# Side-chain requirements of a nanobody against a ketosteroid isomerase-like protein

The surface covered by the binder on this bacterial ketosteroid isomerase-like protein is assembled from strands, adjoining loops and a helical stretch, and includes a segment near the C-terminus. It mixes charged, polar and hydrophobic side chains.

Target sequence: MPERSRVDAFVATVVSGDHVKAITDFYHENASMQEPGKEPRRGRDLLENHEQNTLDRLERMYTHPARAVLIDGDNVVIQWVFDATAKDGVTRRLEELALQRWQGDRIIEERFFYDTASAWTVVQP

Starting nanobody (VHH) sequence: QLQLVESGGGLVQAGGSMRLSCAASRNTKNYPMGWHRQAPGKQRELVAKISLERTDYADSVKGRFTISRDNTKNTVYLQMNSLKVEDTAVYYCAAEEVIGDDSYWGQGTQVTVSS

This is the structural model for those sequences.
């Protein structure tokens, strides 16, 4: 099971905006991520590239402080809120749960849960 | 999975009008939506795009085509007026994730403009 301090370091890396570094430093080489209703993406190199491509399409990404961090054995659940601003200047919000399985001090499997019908809803000024 | 189905294509005389519809399997309010077309032997090109309330058009169709959406019916429309023979193509509806990198495409509907 991961140490609480290791999970806190992961959360801090994501909140600081270092999303690709969080993948590099905290995921296993063969780790997977899965969005609701999609096939998992597998392999840390693929995850890093996918994350960088997402960020490249944005003007900015703001990660709110984690609203919950739950640790039970090898399982970690994090409640995230992200504000993404696209090149058109419009900011959209995603609220989601990330369910992670840790193997030692690195994540080996992650599934995301959110209501796909309300994902990335425009944030009113 | 988001599914898109185009309808409304067919044969029309030059100078005529036609309205294409794109029915989505669920709400697409948060997706940029667009119409693309592909003429035989040519690359697929963007024709019209709608994102929230902003619209953009290819120069070749400005003033003749209008994109609109009805979020209560999960449907996007392309009104095509003053049609020309060069507008003949298969027309595709597309939705793109703003934040992700996935895109969703319909199967296409044929528009044929006769002189």
């Amino acid at each position: 099971m991961p140490e609480r301090s290791r999970v806190d370091a992961f959360v801090a890396t994501v909140v600081s905006g270092d999303h690709v570094k969080a993948i590099t430093d905290f995921y296993h080489e063969n780790a997977s991520m899965q969005e609701p209703g999609k096939e998992p993406r597998r392999g840390r190199d693929l995850l890093e590239n996918h994350e960088q491509n997402t960020l490249d399409r944005l003007e900015r990404m703001y990660t709110h402080p984690a609203r919950a961090v739950l640790i039970d054995g090898d399982n970690v659940v994090i409640q995230w809120v992200f504000d993404a601003t696209a090149k058109d200047g419009v900011t959209r919000r995603l609220e989601e749960l990330a369910l992670q399985r840790w193997q030692g001090d690195r994540i080996i499997e992650e599934r995301f849960f959110y209501d796909t019908a309300s994902a990335w809803t425009v944030v009113q000024p | 999975q988001l599914q898109l189905v185009e309808s409304g294509g067919g044969l029309v005389q030059a100078g005529g009008s036609m309205r294409l519809s794109c029915a989505a399997s669920r709400n697409t309010k948060n997706y940029p939506m667009g119409w693309h077309r592909q003429a035989p032997g040519k690359q697929r090109e963007l024709v019209a795009k709608i994102s929230l309330e902003r619209t953009d058009y290819a120069d070749s169709v400005k003033g003749r085509f209008t994109i609109s959406r009805d979020n209560t019916k999960n449907t996007v429309y392309l009104q095509m007026n003053s049609l020309k023979v060069e507008d003949t193509a298969v027309y595709y509806c597309a939705a793109e994730e703003v934040i992700g990198d996935d895109s969703y495409w319909g199967q296409g509907t044929q528009v044929t403009v006769s002189s």

All structures and outcomes described here are computed predictions, and none has been measured experimentally. Residues are numbered sequentially along each chain, not by an antibody scheme. Each mutant is made from, and compared with, the best design so far, termed the current lead.

## 1. Mutant S51V

S51V replaces a serine in CDR2, whose contacts are unknown because the starting design cannot be reliably placed on the target. Due to this mutation, the predicted interaction is reinforced, and V51 is carried forward. The valine only grazes target D88, V90 and R92, so direct contacts explain little of the gain.

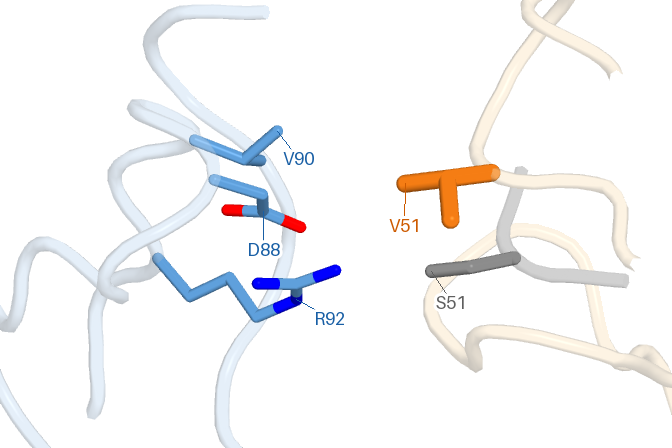
S51V beside target D88, V90 and R92, with the old side chain gray, the new one orange and target residues blue. In every panel, a dashed line is a polar contact in that particular model; the description keeps to bonds found in a majority of the models.

## 2. Mutant K29D/P32V

In CDR1, K29 has no stable partner and P32 just brushes target R92. Following K29D/P32V, modelled binding is greatly enhanced, and both mutations join the current lead.

The binder shifts, and its D29 makes a backbone hydrogen bond to target R92, rests against T121 and V122, and hydrogen-bonds to the V122 backbone. Binder R26, N27 and N30 settle against target T116, T121 and W120 respectively, while V32 makes no lasting contact. Removing a positive charge near R92 plausibly helps, although the two mutations are not separated.

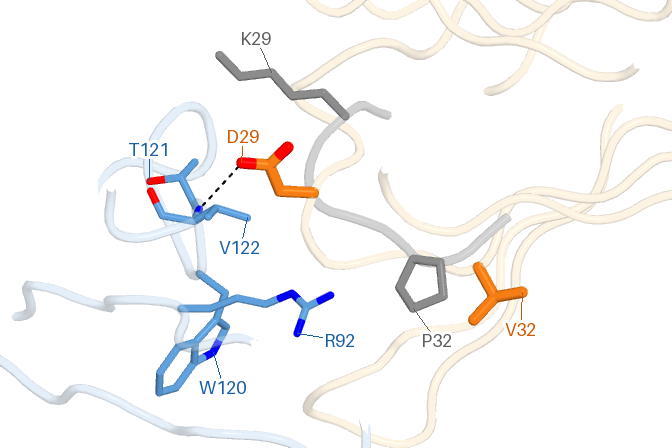
K29D/P32V with target R92, W120, T121 and V122.

## 3. Mutant L52Y

L52, in CDR2, lies against target V90 and V122. With L52Y, binding is expected to fall far below that of the current lead. Tyrosine reaches both valines, but CDR1 loses its packing against target T116 and T121, suggesting that the larger ring is accommodated at the neighbouring loop's expense.

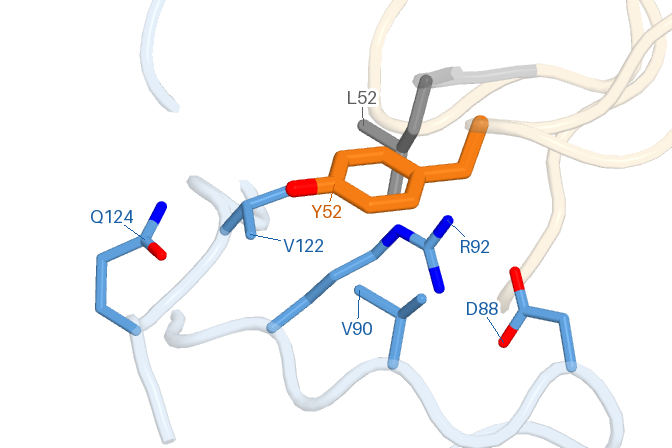
L52Y with target D88, V90, R92, V122 and Q124.

## 4. Mutant D29K/I99L

D29K removes the aspartate that engages target R92, T121 and V122, and I99L reshapes a CDR3 side chain lying on R92 and W120. The mutant is predicted to underperform the current lead by a wide margin. No reliable binding mode remains. Lysine may be repelled by R92, but the altered branching at position 99 could also contribute.

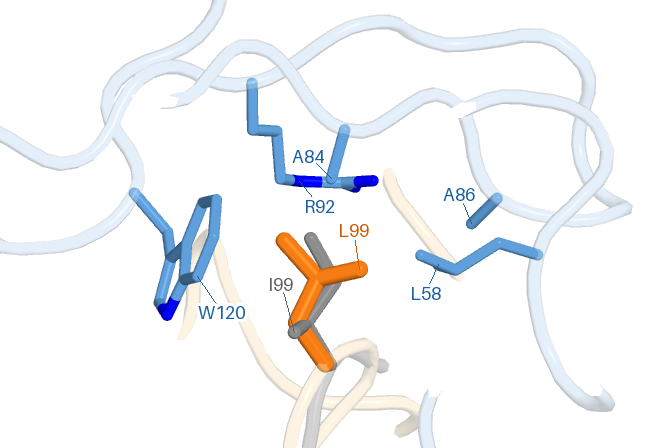
I99L with target L58, A84, A86, R92 and W120.

## 5. Mutant V51S/E53T

In CDR2, V51 is at the edge of contact with target D88 and R92, and E53 has no consistent partner. With V51S/E53T, the predicted interaction is essentially undisturbed, and the current lead stays. S51 makes no stable contact, T53 skims target D88 and V90, and binder L52 loses its packing against V90 and V122. Valine at 51 appears dispensable in this setting, unless T53 compensates.

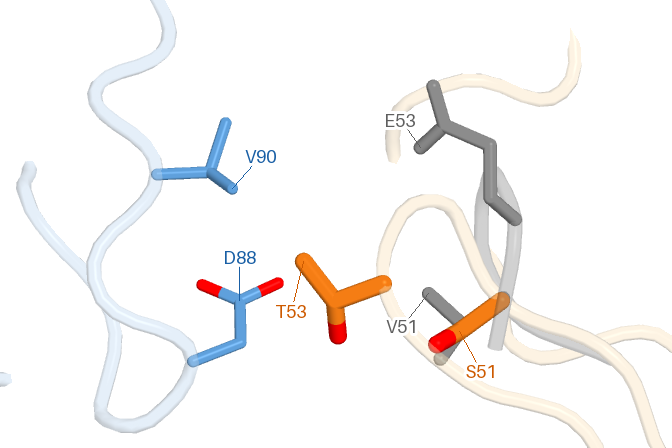
V51S/E53T near target D88 and V90, with the old binder laid onto the new pose.

## 6. Mutant R26L/L52A

R26 in CDR1 rests on target T116, and L52 in CDR2 on V90 and V122. Following R26L/L52A, computed binding is sharply reduced. L26 moves to target A117, A52 scarcely reaches D88 and V90, and binder D29 loses its T121 contact and V122 hydrogen bond. Alanine is probably too short to span the valines, though either mutation may be responsible.

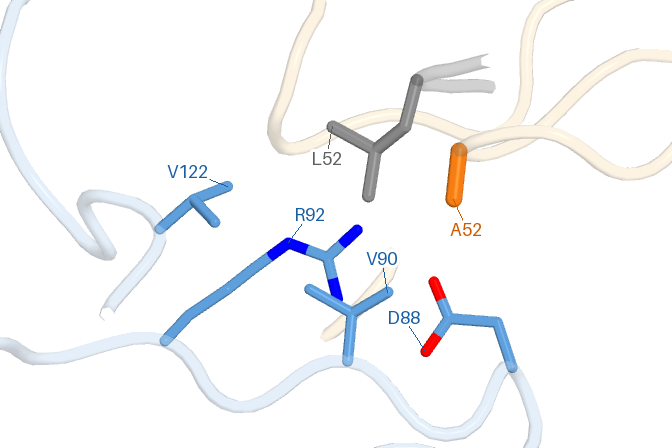
L52A with target D88, V90, R92 and V122.

## 7. Mutant N27H/E53T

N27, in CDR1, leans on target T121, whereas E53 in CDR2 has no persistent contact. Once N27H/E53T is introduced, binding is expected to increase, and this mutant becomes the current lead.

H27 keeps the T121 contact and adds a hydrogen bond to the backbone of target A119, while binder R54 gains packing against D88. Histidine, whose ring can both pack and donate a hydrogen bond, is the likelier contributor. T53 stays unengaged but could act through its neighbour R54.

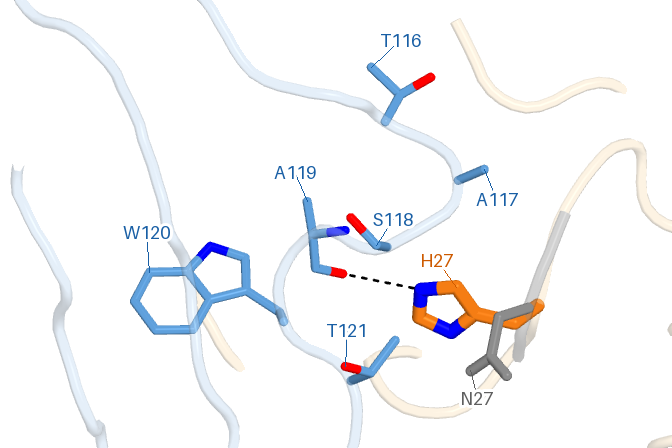
N27H beside the target segment from T116 to T121.

## 8. Mutant N30D

N30, in CDR1, sits against target R92 and W120. The N30D mutant's predicted binding falls well short of the current lead's. D30 retains only W120, and binder D29 loses its T121 contact and V122 hydrogen bond. New bonds from binder R26 to target A119 and from E97 to K38 do not compensate. Despite the nearby arginine, a second carboxylate next to D29 may unsettle the loop.

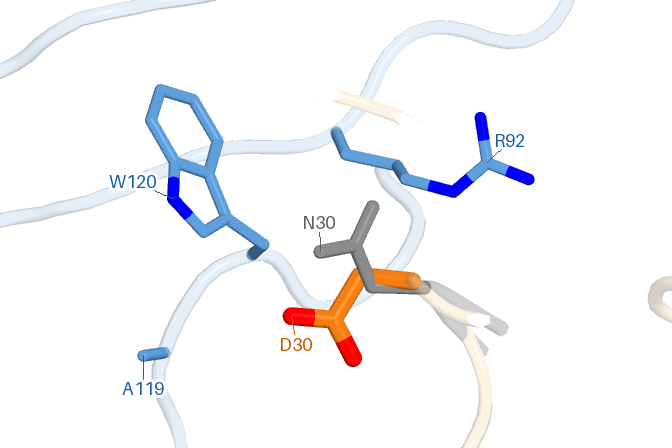
N30D with target R92, A119 and W120.

## 9. Mutant H27N/D29E

Binder H27 engages target A119 and T121, and D29 engages R92, T121 and V122. Due to H27N/D29E, the modelled interaction is severely undermined. N27 finds no stable partner, and E29 keeps only the backbone hydrogen bond to R92. With charge conserved, side-chain length at 29 may matter, although the loss of histidine confounds the comparison.

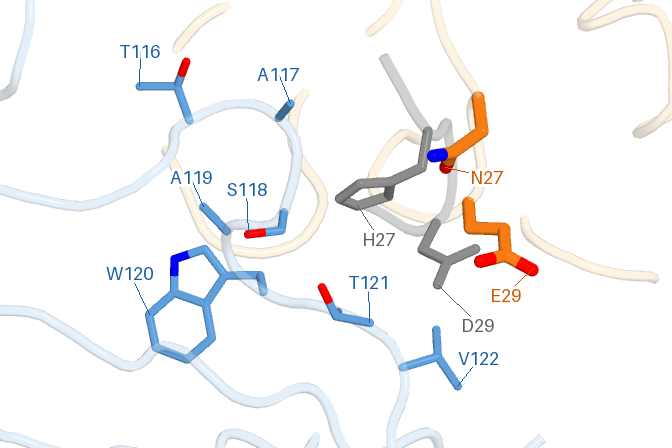
H27N/D29E beside the target segment from T116 to V122.

## 10. Mutant R26K/D102N

Binder R26 contacts target T116, and D102 in CDR3 forms a salt bridge with target K38. Following R26K/D102N, predicted binding is greatly reduced. In a shifted pose, K26 hydrogen-bonds to the T116 backbone and meets A117, while binder H27 loses both A119 and T121. N102 offers K38 only a neutral hydrogen bond. Both the disturbed CDR1 and the missing charge pair are plausible causes.

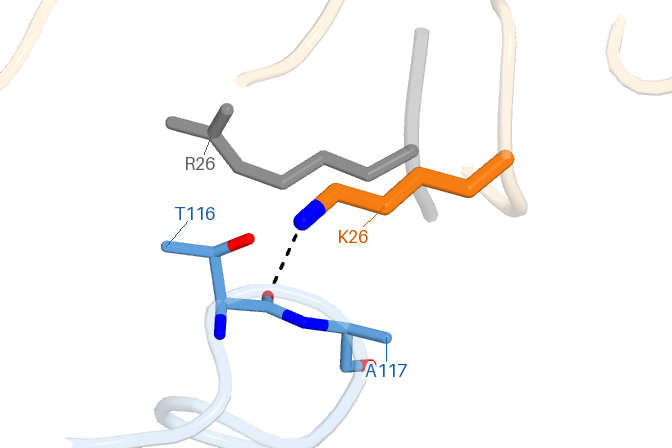
R26K with target T116 and A117.

## 11. Mutant N30D/G100S

Binder N30 adjoins target R92 and W120, and G100 in CDR3 makes a backbone hydrogen bond to R57 in a target helix. With N30D/G100S, binding is expected to decrease steeply relative to the current lead. The complex is too uncertain for contacts to be assigned. N30D is very costly alone, so the share of G100S is unknown.

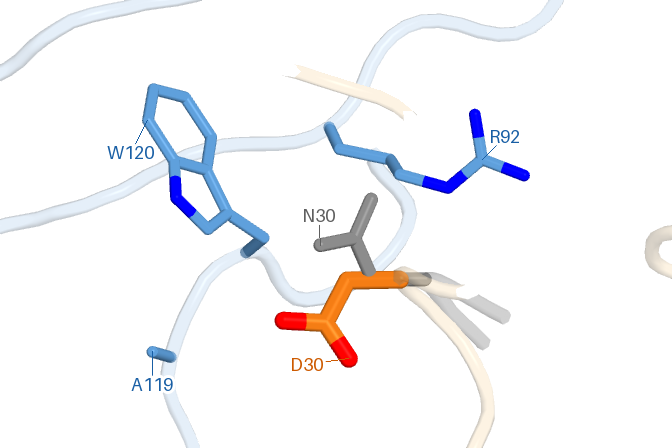
N30D with target R92, A119 and W120.

## 12. Mutant H27V/N30Y

In CDR1, H27 contacts target A119 and T121, and N30 contacts R92 and W120. The H27V/N30Y mutant heavily underperforms the current lead in computed binding. It adopts no dependable pose. Valine cannot form a side-chain hydrogen bond and tyrosine may be too bulky, but neither effect is isolated.

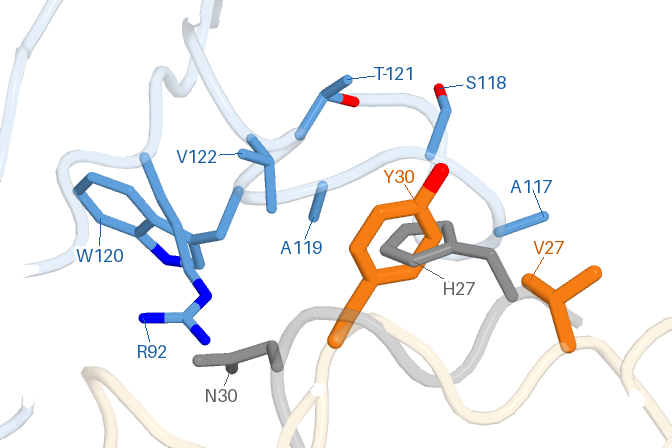
H27V/N30Y with target R92 and the segment from A117 to V122.

## 13. Mutant H27N/R54I

Binder H27 bonds to the target A119 backbone, while R54 in CDR2 lies against target D88 and forms a salt bridge with it. Due to H27N/R54I, the predicted interaction is strongly undermined. N27 disengages, I54 touches D88 without pairing its charge, and binder D29 loses part of its hold. New hydrogen bonds from binder N30 to the A119 and W120 backbones apparently cannot offset these losses.

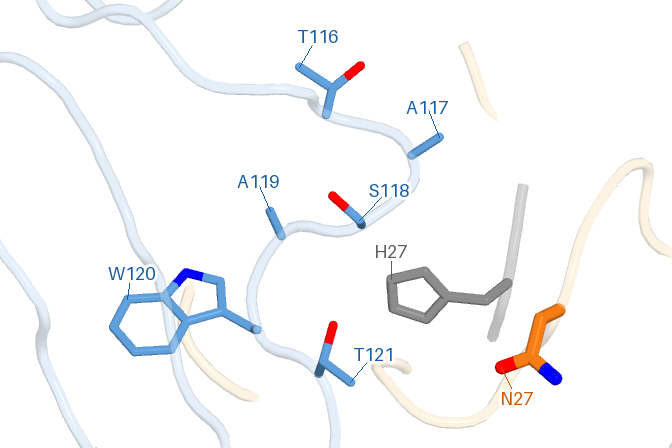
H27N beside the target segment from T116 to T121.

## 14. Mutant G100N

G100N adds a side chain to the CDR3 glycine that hydrogen-bonds to target R57. Following this mutation, modelled binding is reduced. The backbone bond survives and binder E97 gains a salt bridge to target K38, but I99 leaves target R92, and D29 loses its T121 contact and V122 hydrogen bond. The added bulk may alter how the binder sits.

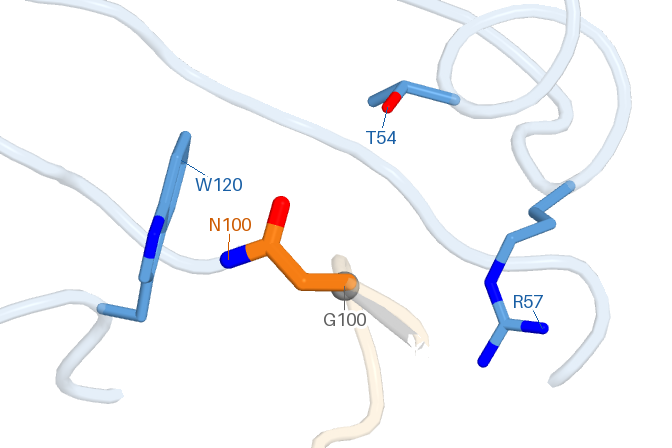
G100N with target T54, R57 and W120.

## 15. Mutant N30F

N30F places an aromatic ring where the CDR1 asparagine meets target R92 and W120. Once it is introduced, binding is expected to drop far below that of the current lead. The binder can no longer be placed with confidence. Taken with the aspartate and tyrosine mutants, this suggests that the position suits a small, neutral, polar side chain.

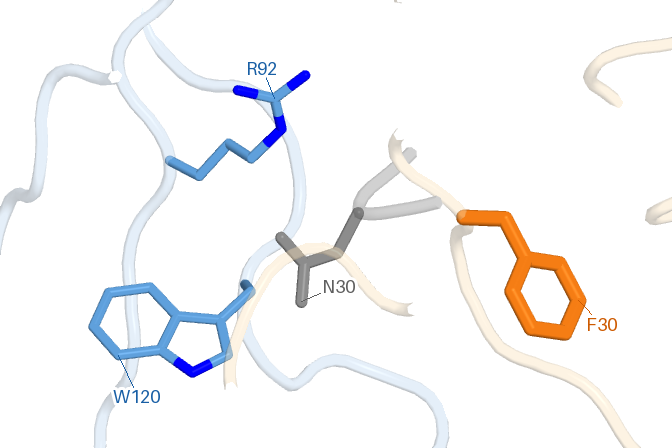
N30F laid onto the earlier design's pose, with target R92 and W120.

## 16. Mutant L52V/G100S

Binder L52 spans target V90 and V122, and G100 bonds to target R57. The L52V/G100S mutant is predicted to trail the current lead by a large margin. S100 preserves the backbone bond, but V52 reaches only V90, and binder N30, R54 and I99 each lose some packing. A shortened side chain at 52 and added bulk at 100 may both contribute.

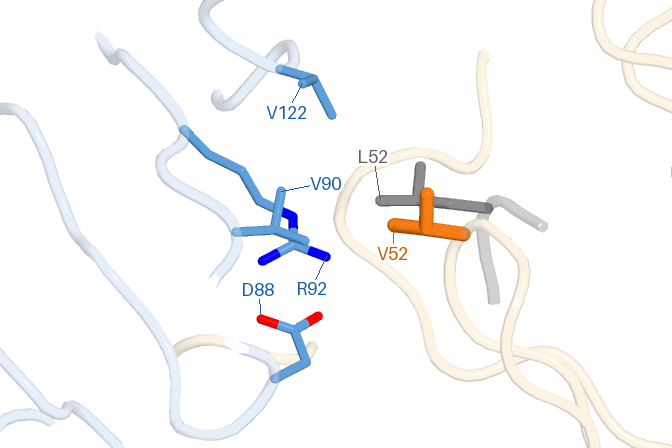
L52V with target D88, V90, R92 and V122.

## 17. Mutant D102K

D102K reverses the charge of the CDR3 aspartate paired with target K38. Due to this mutation, the computed interaction is greatly weakened. K102 still lies alongside K38, but the salt bridge is gone, and binder R54 loses its packing against target D88. Replacing attraction with repulsion is the probable cause.

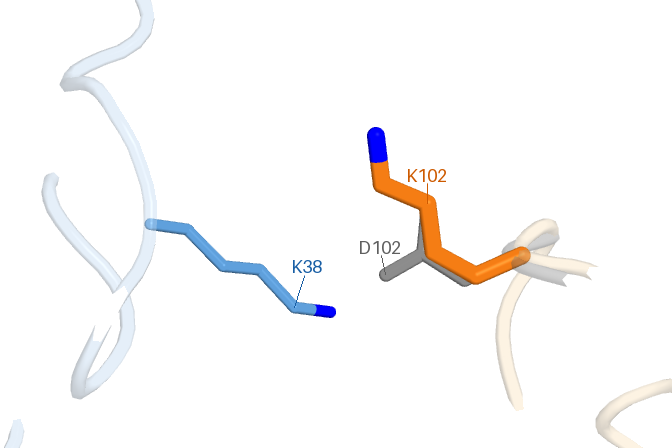
D102K with target K38.

## 18. Mutant G100A

G100A adds only a methyl group to the CDR3 glycine bonded to target R57. Following this mutation, predicted binding is reduced. A100 retains only a glancing contact with R57, and binder D29 loses its T121 contact and V122 hydrogen bond, although CDR3 gains contacts with target K38 and L58. Since asparagine keeps the R57 bond and also fares worse, glycine's small size or backbone freedom is probably what matters.

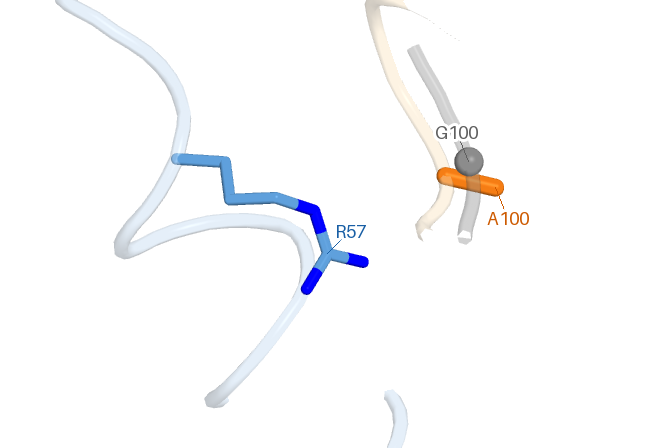
G100A with target R57.

## The preferred design and its interface

The best design is mutant 7, which carries N27H/K29D/P32V/S51V/E53T relative to the start. It is predicted to bind far better than the starting nanobody, and its interface is modelled with confidence.

Final sequence: QLQLVESGGGLVQAGGSMRLSCAASRHTDNYVMGWHRQAPGKQRELVAKIVLTRTDYADSVKGRFTISRDNTKNTVYLQMNSLKVEDTAVYYCAAEEVIGDDSYWGQGTQVTVSS

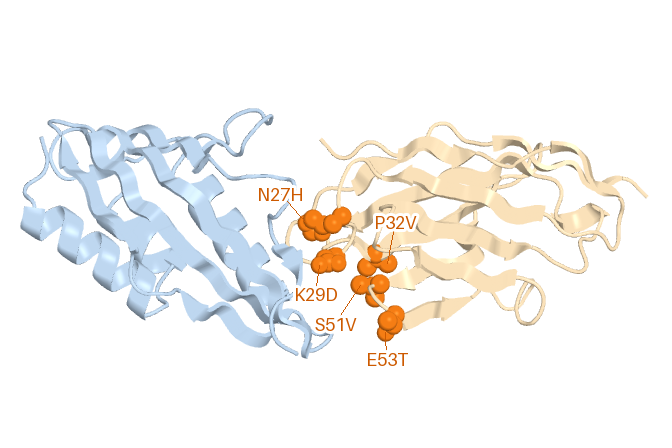
The final complex, with the target pale blue, the binder pale orange and side chains that differ from the start as orange spheres.

The predictions favor a CDR1 fitted closely to target R92 and the segment from T116 to V122. Aspartate at 29 engages R92, T121 and V122, histidine at 27 bonds to the A119 backbone, and arginine at 26 rests on T116, although these preferences come from paired mutations. Single mutations support a small neutral amide at 30, against R92 and W120.

In CDR2, the models favor a medium-sized aliphatic leucine at 52, by target V90 and V122, and probably a positive charge at 54 opposite D88. In CDR3, hydrophobic V98 and I99 cover target R92, with I99 also reaching A84 and W120. Glycine is preferred at 100 beside R57, and a negative charge at 102 opposite K38.

The predictions disfavor aromatic residues at 30 and 52, aspartate at 30, lysine at 102 and every side chain tried at 100. Less certainly, they also disfavor lysine or glutamate at 29 and shorter residues at 52. Many weaker mutants gain a contact elsewhere while loosening D29 from T121 and V122, so the models favor changes that leave this CDR1 arrangement intact.